The target was the type IV secretion system protein VirB8 from Enterobacteriaceae.

Target sequence: MCIRDSTGYTDIAPQLSDAKESYQDVETKYFLSKYLINYEAYDWQTIQEQADTVKTMSSQKVFSAYDTMIRADSSPLNILKNNYKIKVQINSVILLRKDMAQVRFKKMVLDLSGKPAPGYRATEWISTISFDWDKDIKTEKERLVNPLGLQVLSYQPDPEVIK

Starting minibinder sequence: SKEYKKLKKKFRKMQPKIEKLLKKDPKLGQRYNSILFMILMVLPGEGEDEERFEKFQKENPKIMKEFEEFLEEVEQ

All structures were computed, and every outcome reflects a prediction model's score for the interface rather than a measurement.

Phe37Ile/Arg52Pro greatly underperformed the starting baseline in silico. In the binder's second helix, Phe37 had rested against target Ile86, Lys107 and Trp125, while Arg52 in the third helix had hydrogen-bonded to the backbone of target Pro118 and touched Tyr120. The mutant could not be placed reliably, and this design did not separate the two mutations.

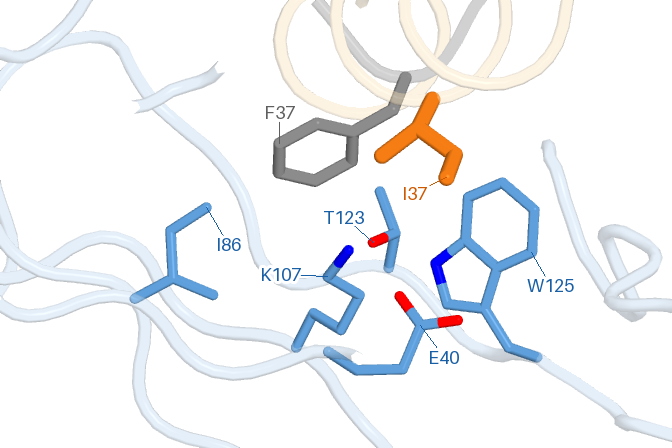
Phe37Ile near target Ile86, Lys107 and Trp125, with the old side chain gray, the new one orange and target residues blue. In every panel, a dashed line is a polar contact in that particular model; the discussion ignores those that don't recur across predictions.

Phe37Leu alone was predicted to weaken binding sharply, and its pose was uncertain. Since leucine is also hydrophobic, the patch around target Trp125 probably needed the size or flat face of the aromatic ring.

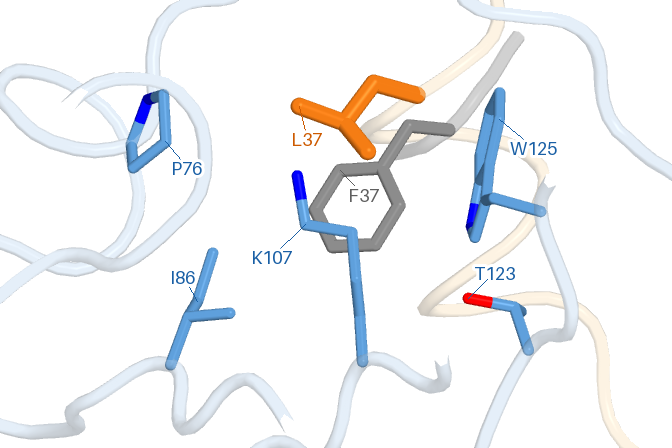
Phe37Leu beside target Ile86, Lys107 and Trp125.

Met41Gln was inferior to the baseline by the score. Late in the second helix, Met41 had contacted target Leu80, Val109 and Tyr120, with a hydrogen bond between its backbone and that of Arg121. No dependable pose emerged, but a polar amide plausibly suited these nonpolar surroundings poorly.

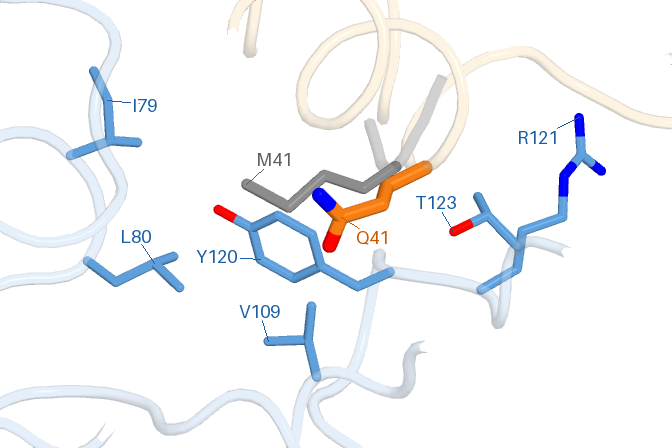
Met41Gln among target Leu80, Val109, Tyr120 and Arg121.

Phe56Arg/Ile63Leu underperformed by a wide margin in silico. Binder Phe56, in the third helix, had lain against target Ile79, and Ile63, in the fourth, against target Asp73 and Ser74. A charge beside Ile79 may have been costly, though the pairing and an unreliable pose left the cause open.

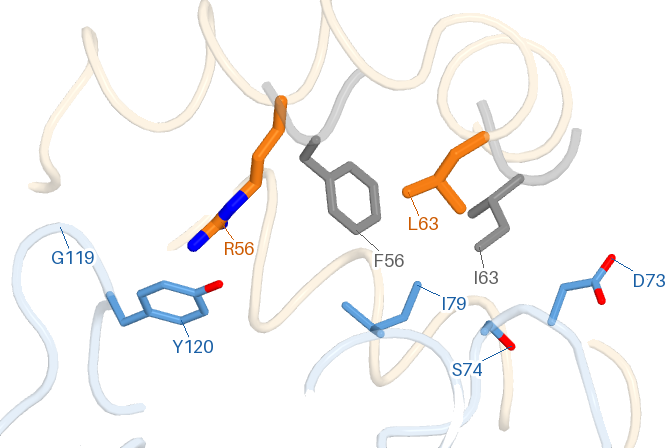
Phe56Arg/Ile63Leu overlaid on the baseline pose, near target Asp73, Ser74 and Ile79.

Glu19His was predicted to strengthen binding greatly. Glu19, in the binder's first helix, had sat close to the similarly negative target Asp158. Histidine instead packed against target Gln156 and hydrogen-bonded to it, so both the new contact and relief of repulsion probably helped. Binder Ser34 also gained contact with target Met69. This design became the baseline.

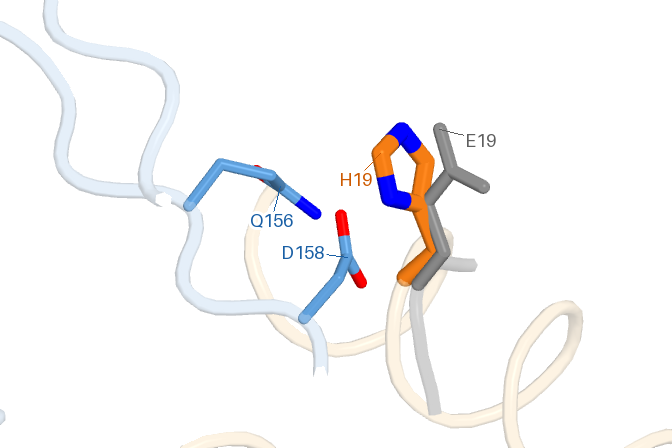
Glu19His beside target Gln156 and Asp158.

Ser34Met outperformed that baseline in silico and was carried forward. In the middle of the second helix, serine had touched target Met69 and hydrogen-bonded to the backbone of Ser74. Methionine gave up the bond but lay across Met69, Ser74 and Pro76, suggesting that nonpolar coverage was worth more here. Binder Ile63 lost its contact with target Asp73.

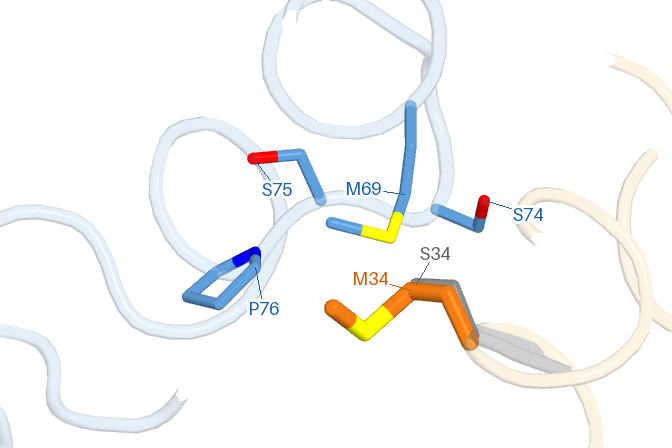
Ser34Met with target Met69, Ser74 and Pro76.

Arg12Trp/Ile35Gln was predicted to weaken binding. From the first helix, Arg12 had leaned on target Ile162 and hydrogen-bonded to the backbones of Ile162 and Lys163, whereas tryptophan found no lasting contact. Binder position 35 only grazed target Ser74 with either residue, so position 12 was the likelier cause, though it was not isolated.

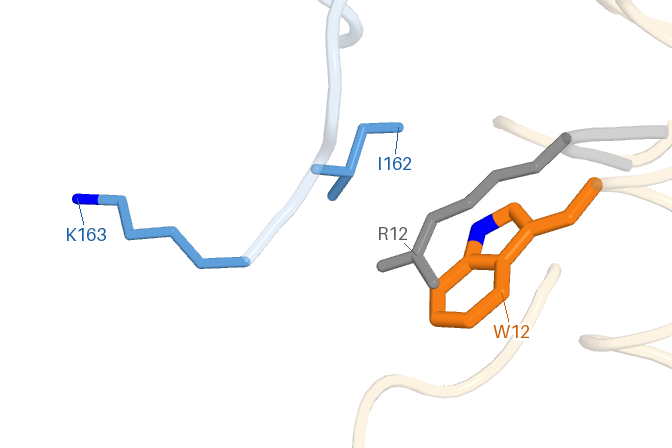
Arg12Trp near target Ile162 and Lys163.

Arg12Phe was far inferior by the score, and the model could not settle on a complex. A phenyl ring cannot donate arginine's hydrogen bonds, which may explain why it suited the target's C-terminal tail poorly.

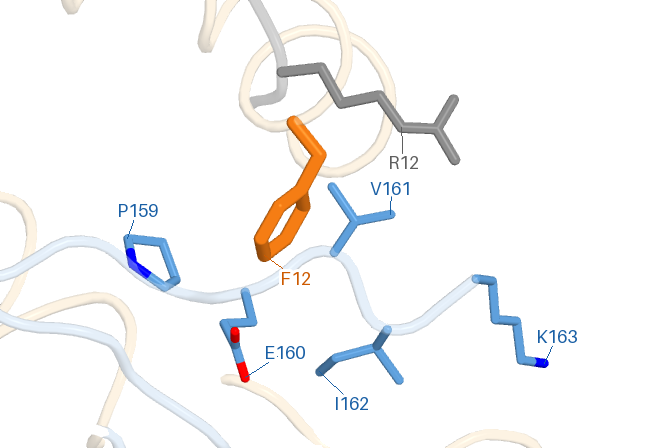
Arg12Phe alongside target Pro159 through Lys163.

Leu36Phe strongly underperformed in silico. Both side chains reached from the second helix to target Pro159, so the contacts did not explain the loss.

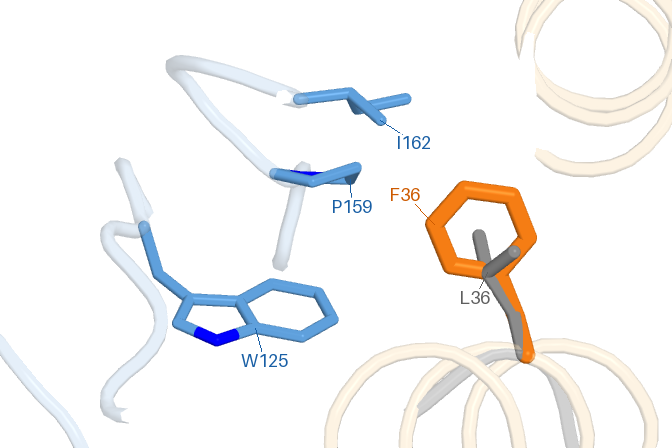
Leu36Phe near target Trp125, Pro159 and Ile162.

For Leu40Ser, the prediction was much weaker binding. Leucine in the second helix had covered target Pro159 and Val161, while serine touched Lys107 instead, and binder His19 no longer packed against target Gln156. Looser contact along the target's C-terminal stretch may have contributed.

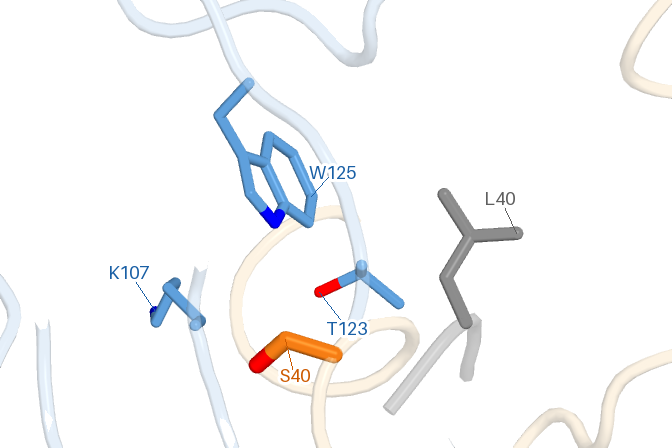
Leu40Ser near target Lys107, Thr123 and Trp125, with the baseline binder overlaid on the new pose.

By the score, Phe11Gly/Phe56Val was far inferior. Phe11 in the first helix had packed against target Ile162, which glycine scarcely reached, and binder position 56 traded a marginal contact with target Ile79 for one with Tyr120. New contacts from binder Gln15 and Asn60 did not compensate. Lost packing or glycine's poor helix propensity could have mattered, but neither mutation was tested alone.

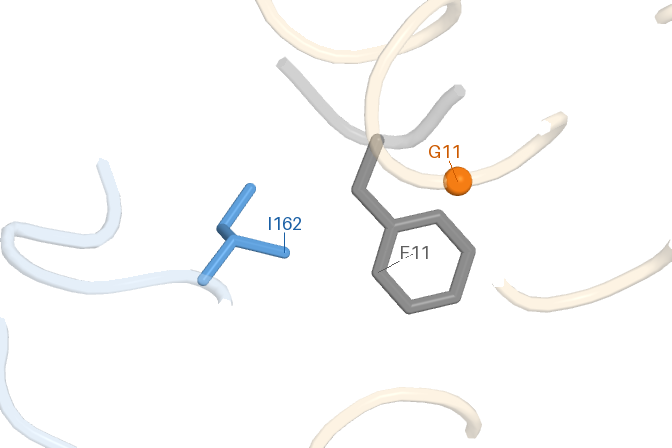
Phe11Gly beside target Ile162.

Leu22Tyr/Met38Leu underperformed in silico. In the first helix, tyrosine retained the contact with target Gln156, added Tyr155 and Pro157, and hydrogen-bonded to the Tyr155 backbone. In the second, Leu38 kept target Ser74 and Ile79 but lost Pro76. That loss may have outweighed the gains, or the tyrosine itself may have fitted poorly.

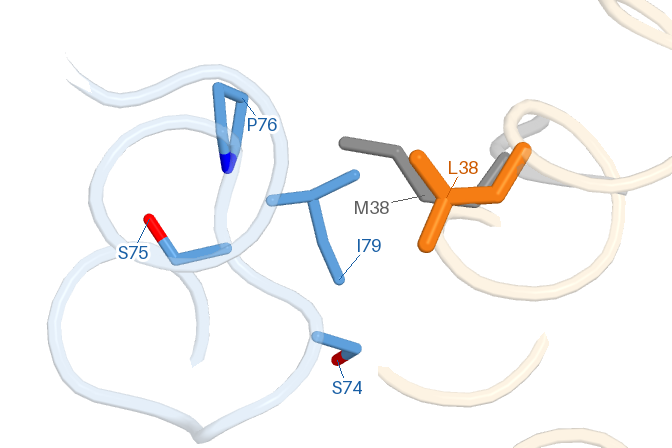
Met38Leu with target Ser74, Pro76 and Ile79.

Arg12Ile/Ile63Asn was predicted to weaken binding severely and yielded no trustworthy pose. It removed the arginine that had bonded to the target's tail and put an amide where binder Ile63 had met target Ser74 and Ile79. Either change could have been responsible.

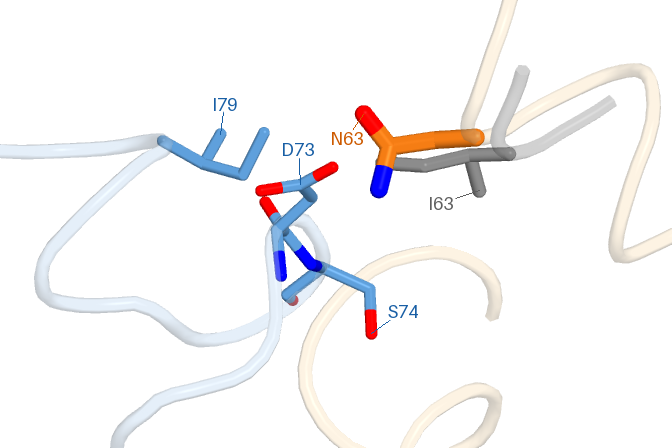
Ile63Asn near target Asp73, Ser74 and Ile79.

Phe56Asp was far inferior by the score, with no reliable placement. Phe56 only brushed target Ile79 in this baseline, so direct contact hardly explained the effect. The ring may have supported the binder's own fold, or a charge may have been unwelcome beside Ile79.

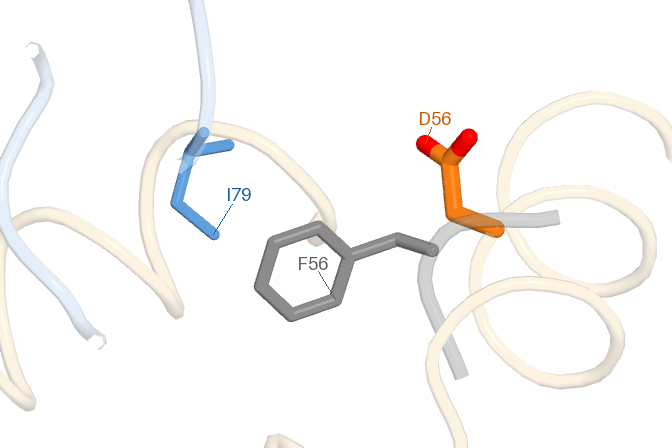
Phe56Asp overlaid on the baseline pose, beside target Ile79.

In silico, Met41Tyr underperformed heavily. Methionine had fitted against target Val109 and Tyr120, and the mutant's position was uncertain. Together with the glutamine result, this suggested a site that preferred a side chain both flexible and nonpolar.

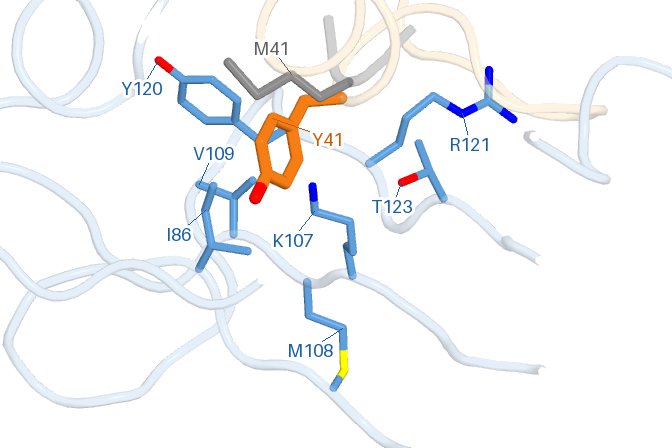
Met41Tyr overlaid on the baseline pose, among target Val109, Tyr120 and Arg121.

Phe11Leu/Lys27Arg was superior by the score and became the baseline. Leu11 preserved the contact with target Ile162. Early in the second helix, Arg27 stayed against target Ala65 and Thr68 but lost lysine's hydrogen bond to Ser64. Meanwhile, binder Lys8 gained packing against target Lys163 and a hydrogen bond to its backbone. A better fit at the tail was plausible, though neither mutation could be credited alone.

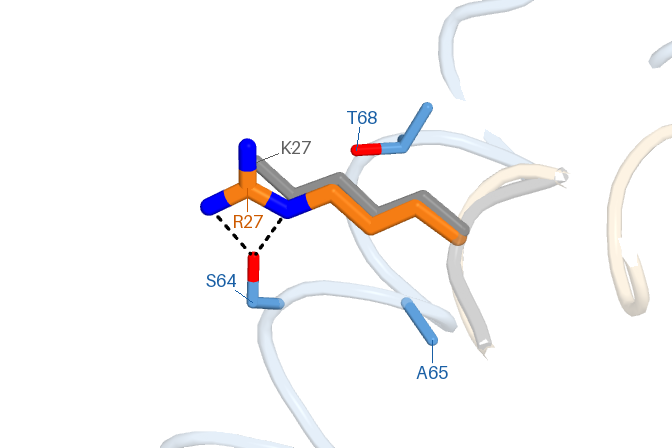
Lys27Arg near target Ser64, Ala65 and Thr68.

Leu40Glu left predicted binding about unchanged and was not kept. Glutamate touched target Thr123 in place of Pro159 and Ile162. Binder Phe37 also gained Thr123, while Met41 lost target Val109. Position 40 thus did not strictly require a hydrophobic residue. Glutamate's longer chain may have supplied packing that serine could not, although the baselines differed.

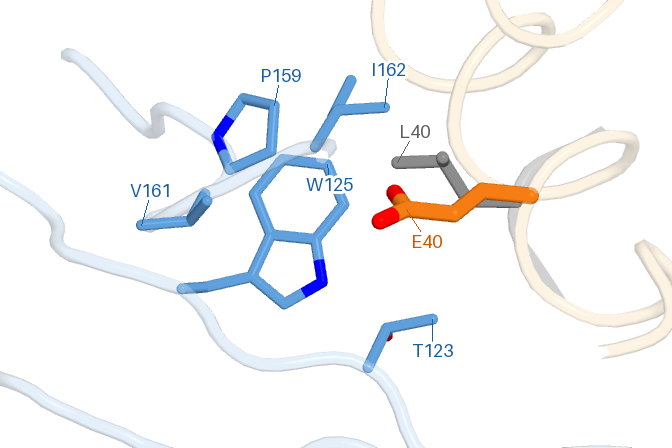
Leu40Glu among target Thr123, Pro159 and Ile162.

Arg12Lys/Arg52Pro roughly matched the baseline in silico and did not replace it. Lys12 still touched target Ile162 and Pro52 still touched target Gly119, but the hydrogen bonds to the Ile162 and Pro118 backbones disappeared. Binder Gln15 switched its hydrogen bond from target Pro159 to Asp158. The arginines' bonds therefore appeared dispensable, hinting that charge or reach mattered at position 12, and that Phe37Ile had driven the loss in Phe37Ile/Arg52Pro.

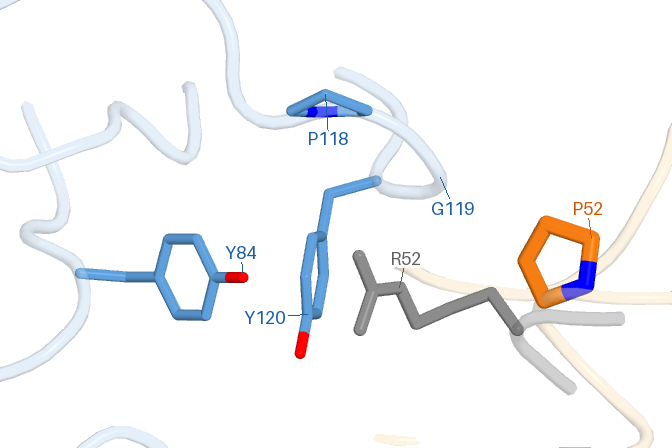
Arg52Pro beside target Pro118, Gly119 and Tyr120.

Arg27Glu was comparable by the score, and the baseline stood. Glutamate kept target Ala65 and Thr68 and restored a hydrogen bond to Ser64, so this site seemed largely indifferent to charge.

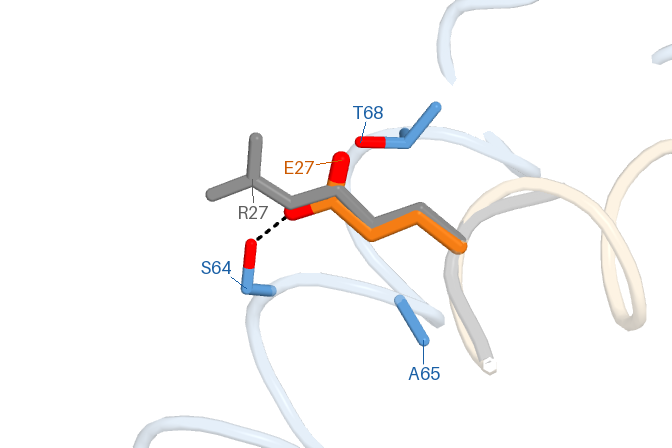
Arg27Glu with target Ser64, Ala65 and Thr68.

The best design overall carried Phe11Leu/Glu19His/Lys27Arg/Ser34Met and far outperformed the start in silico, with a confidently predicted interface.

Its sequence: SKEYKKLKKKLRKMQPKIHKLLKKDPRLGQRYNMILFMILMVLPGEGEDEERFEKFQKENPKIMKEFEEFLEEVEQ

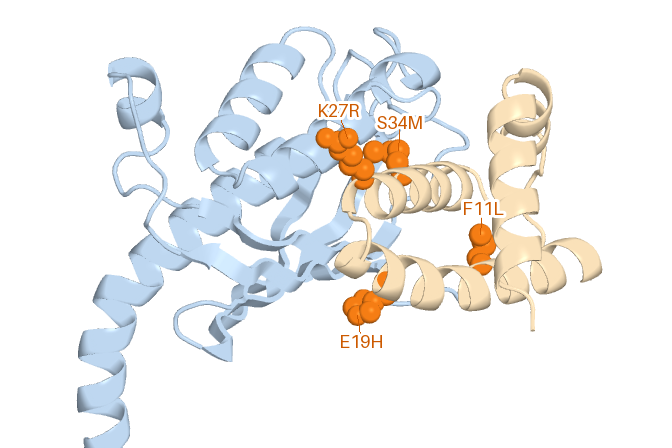
The whole final complex, with the target pale blue, the binder pale orange and side chains that differ from the start as orange spheres.

The predictions favored an interface built on the binder's second helix: an aromatic Phe37 against target Ile86, Lys107 and Trp125, a flexible, nonpolar Met41 against target Val109 and Tyr120, and Met34 across target Met69, Ser74 and Pro76. They also supported keeping binder Leu36 and Phe56 and, on the evidence of paired mutations only, Met38 and Ile63. In the first helix, they favored histidine at position 19 near target Gln156 and Asp158, a hydrophobic residue at 11, and a long, positive side chain at 12 beside target Ile162.

The predictions disfavored glutamate at binder position 19, aliphatic replacements at 37, glutamine or tyrosine at 41, aromatic rings at 12 or 36, serine at 40 and a charge at 56. They left more freedom at position 27, which tolerated either charge, at 40, which accepted glutamate as well as leucine, and apparently at 52.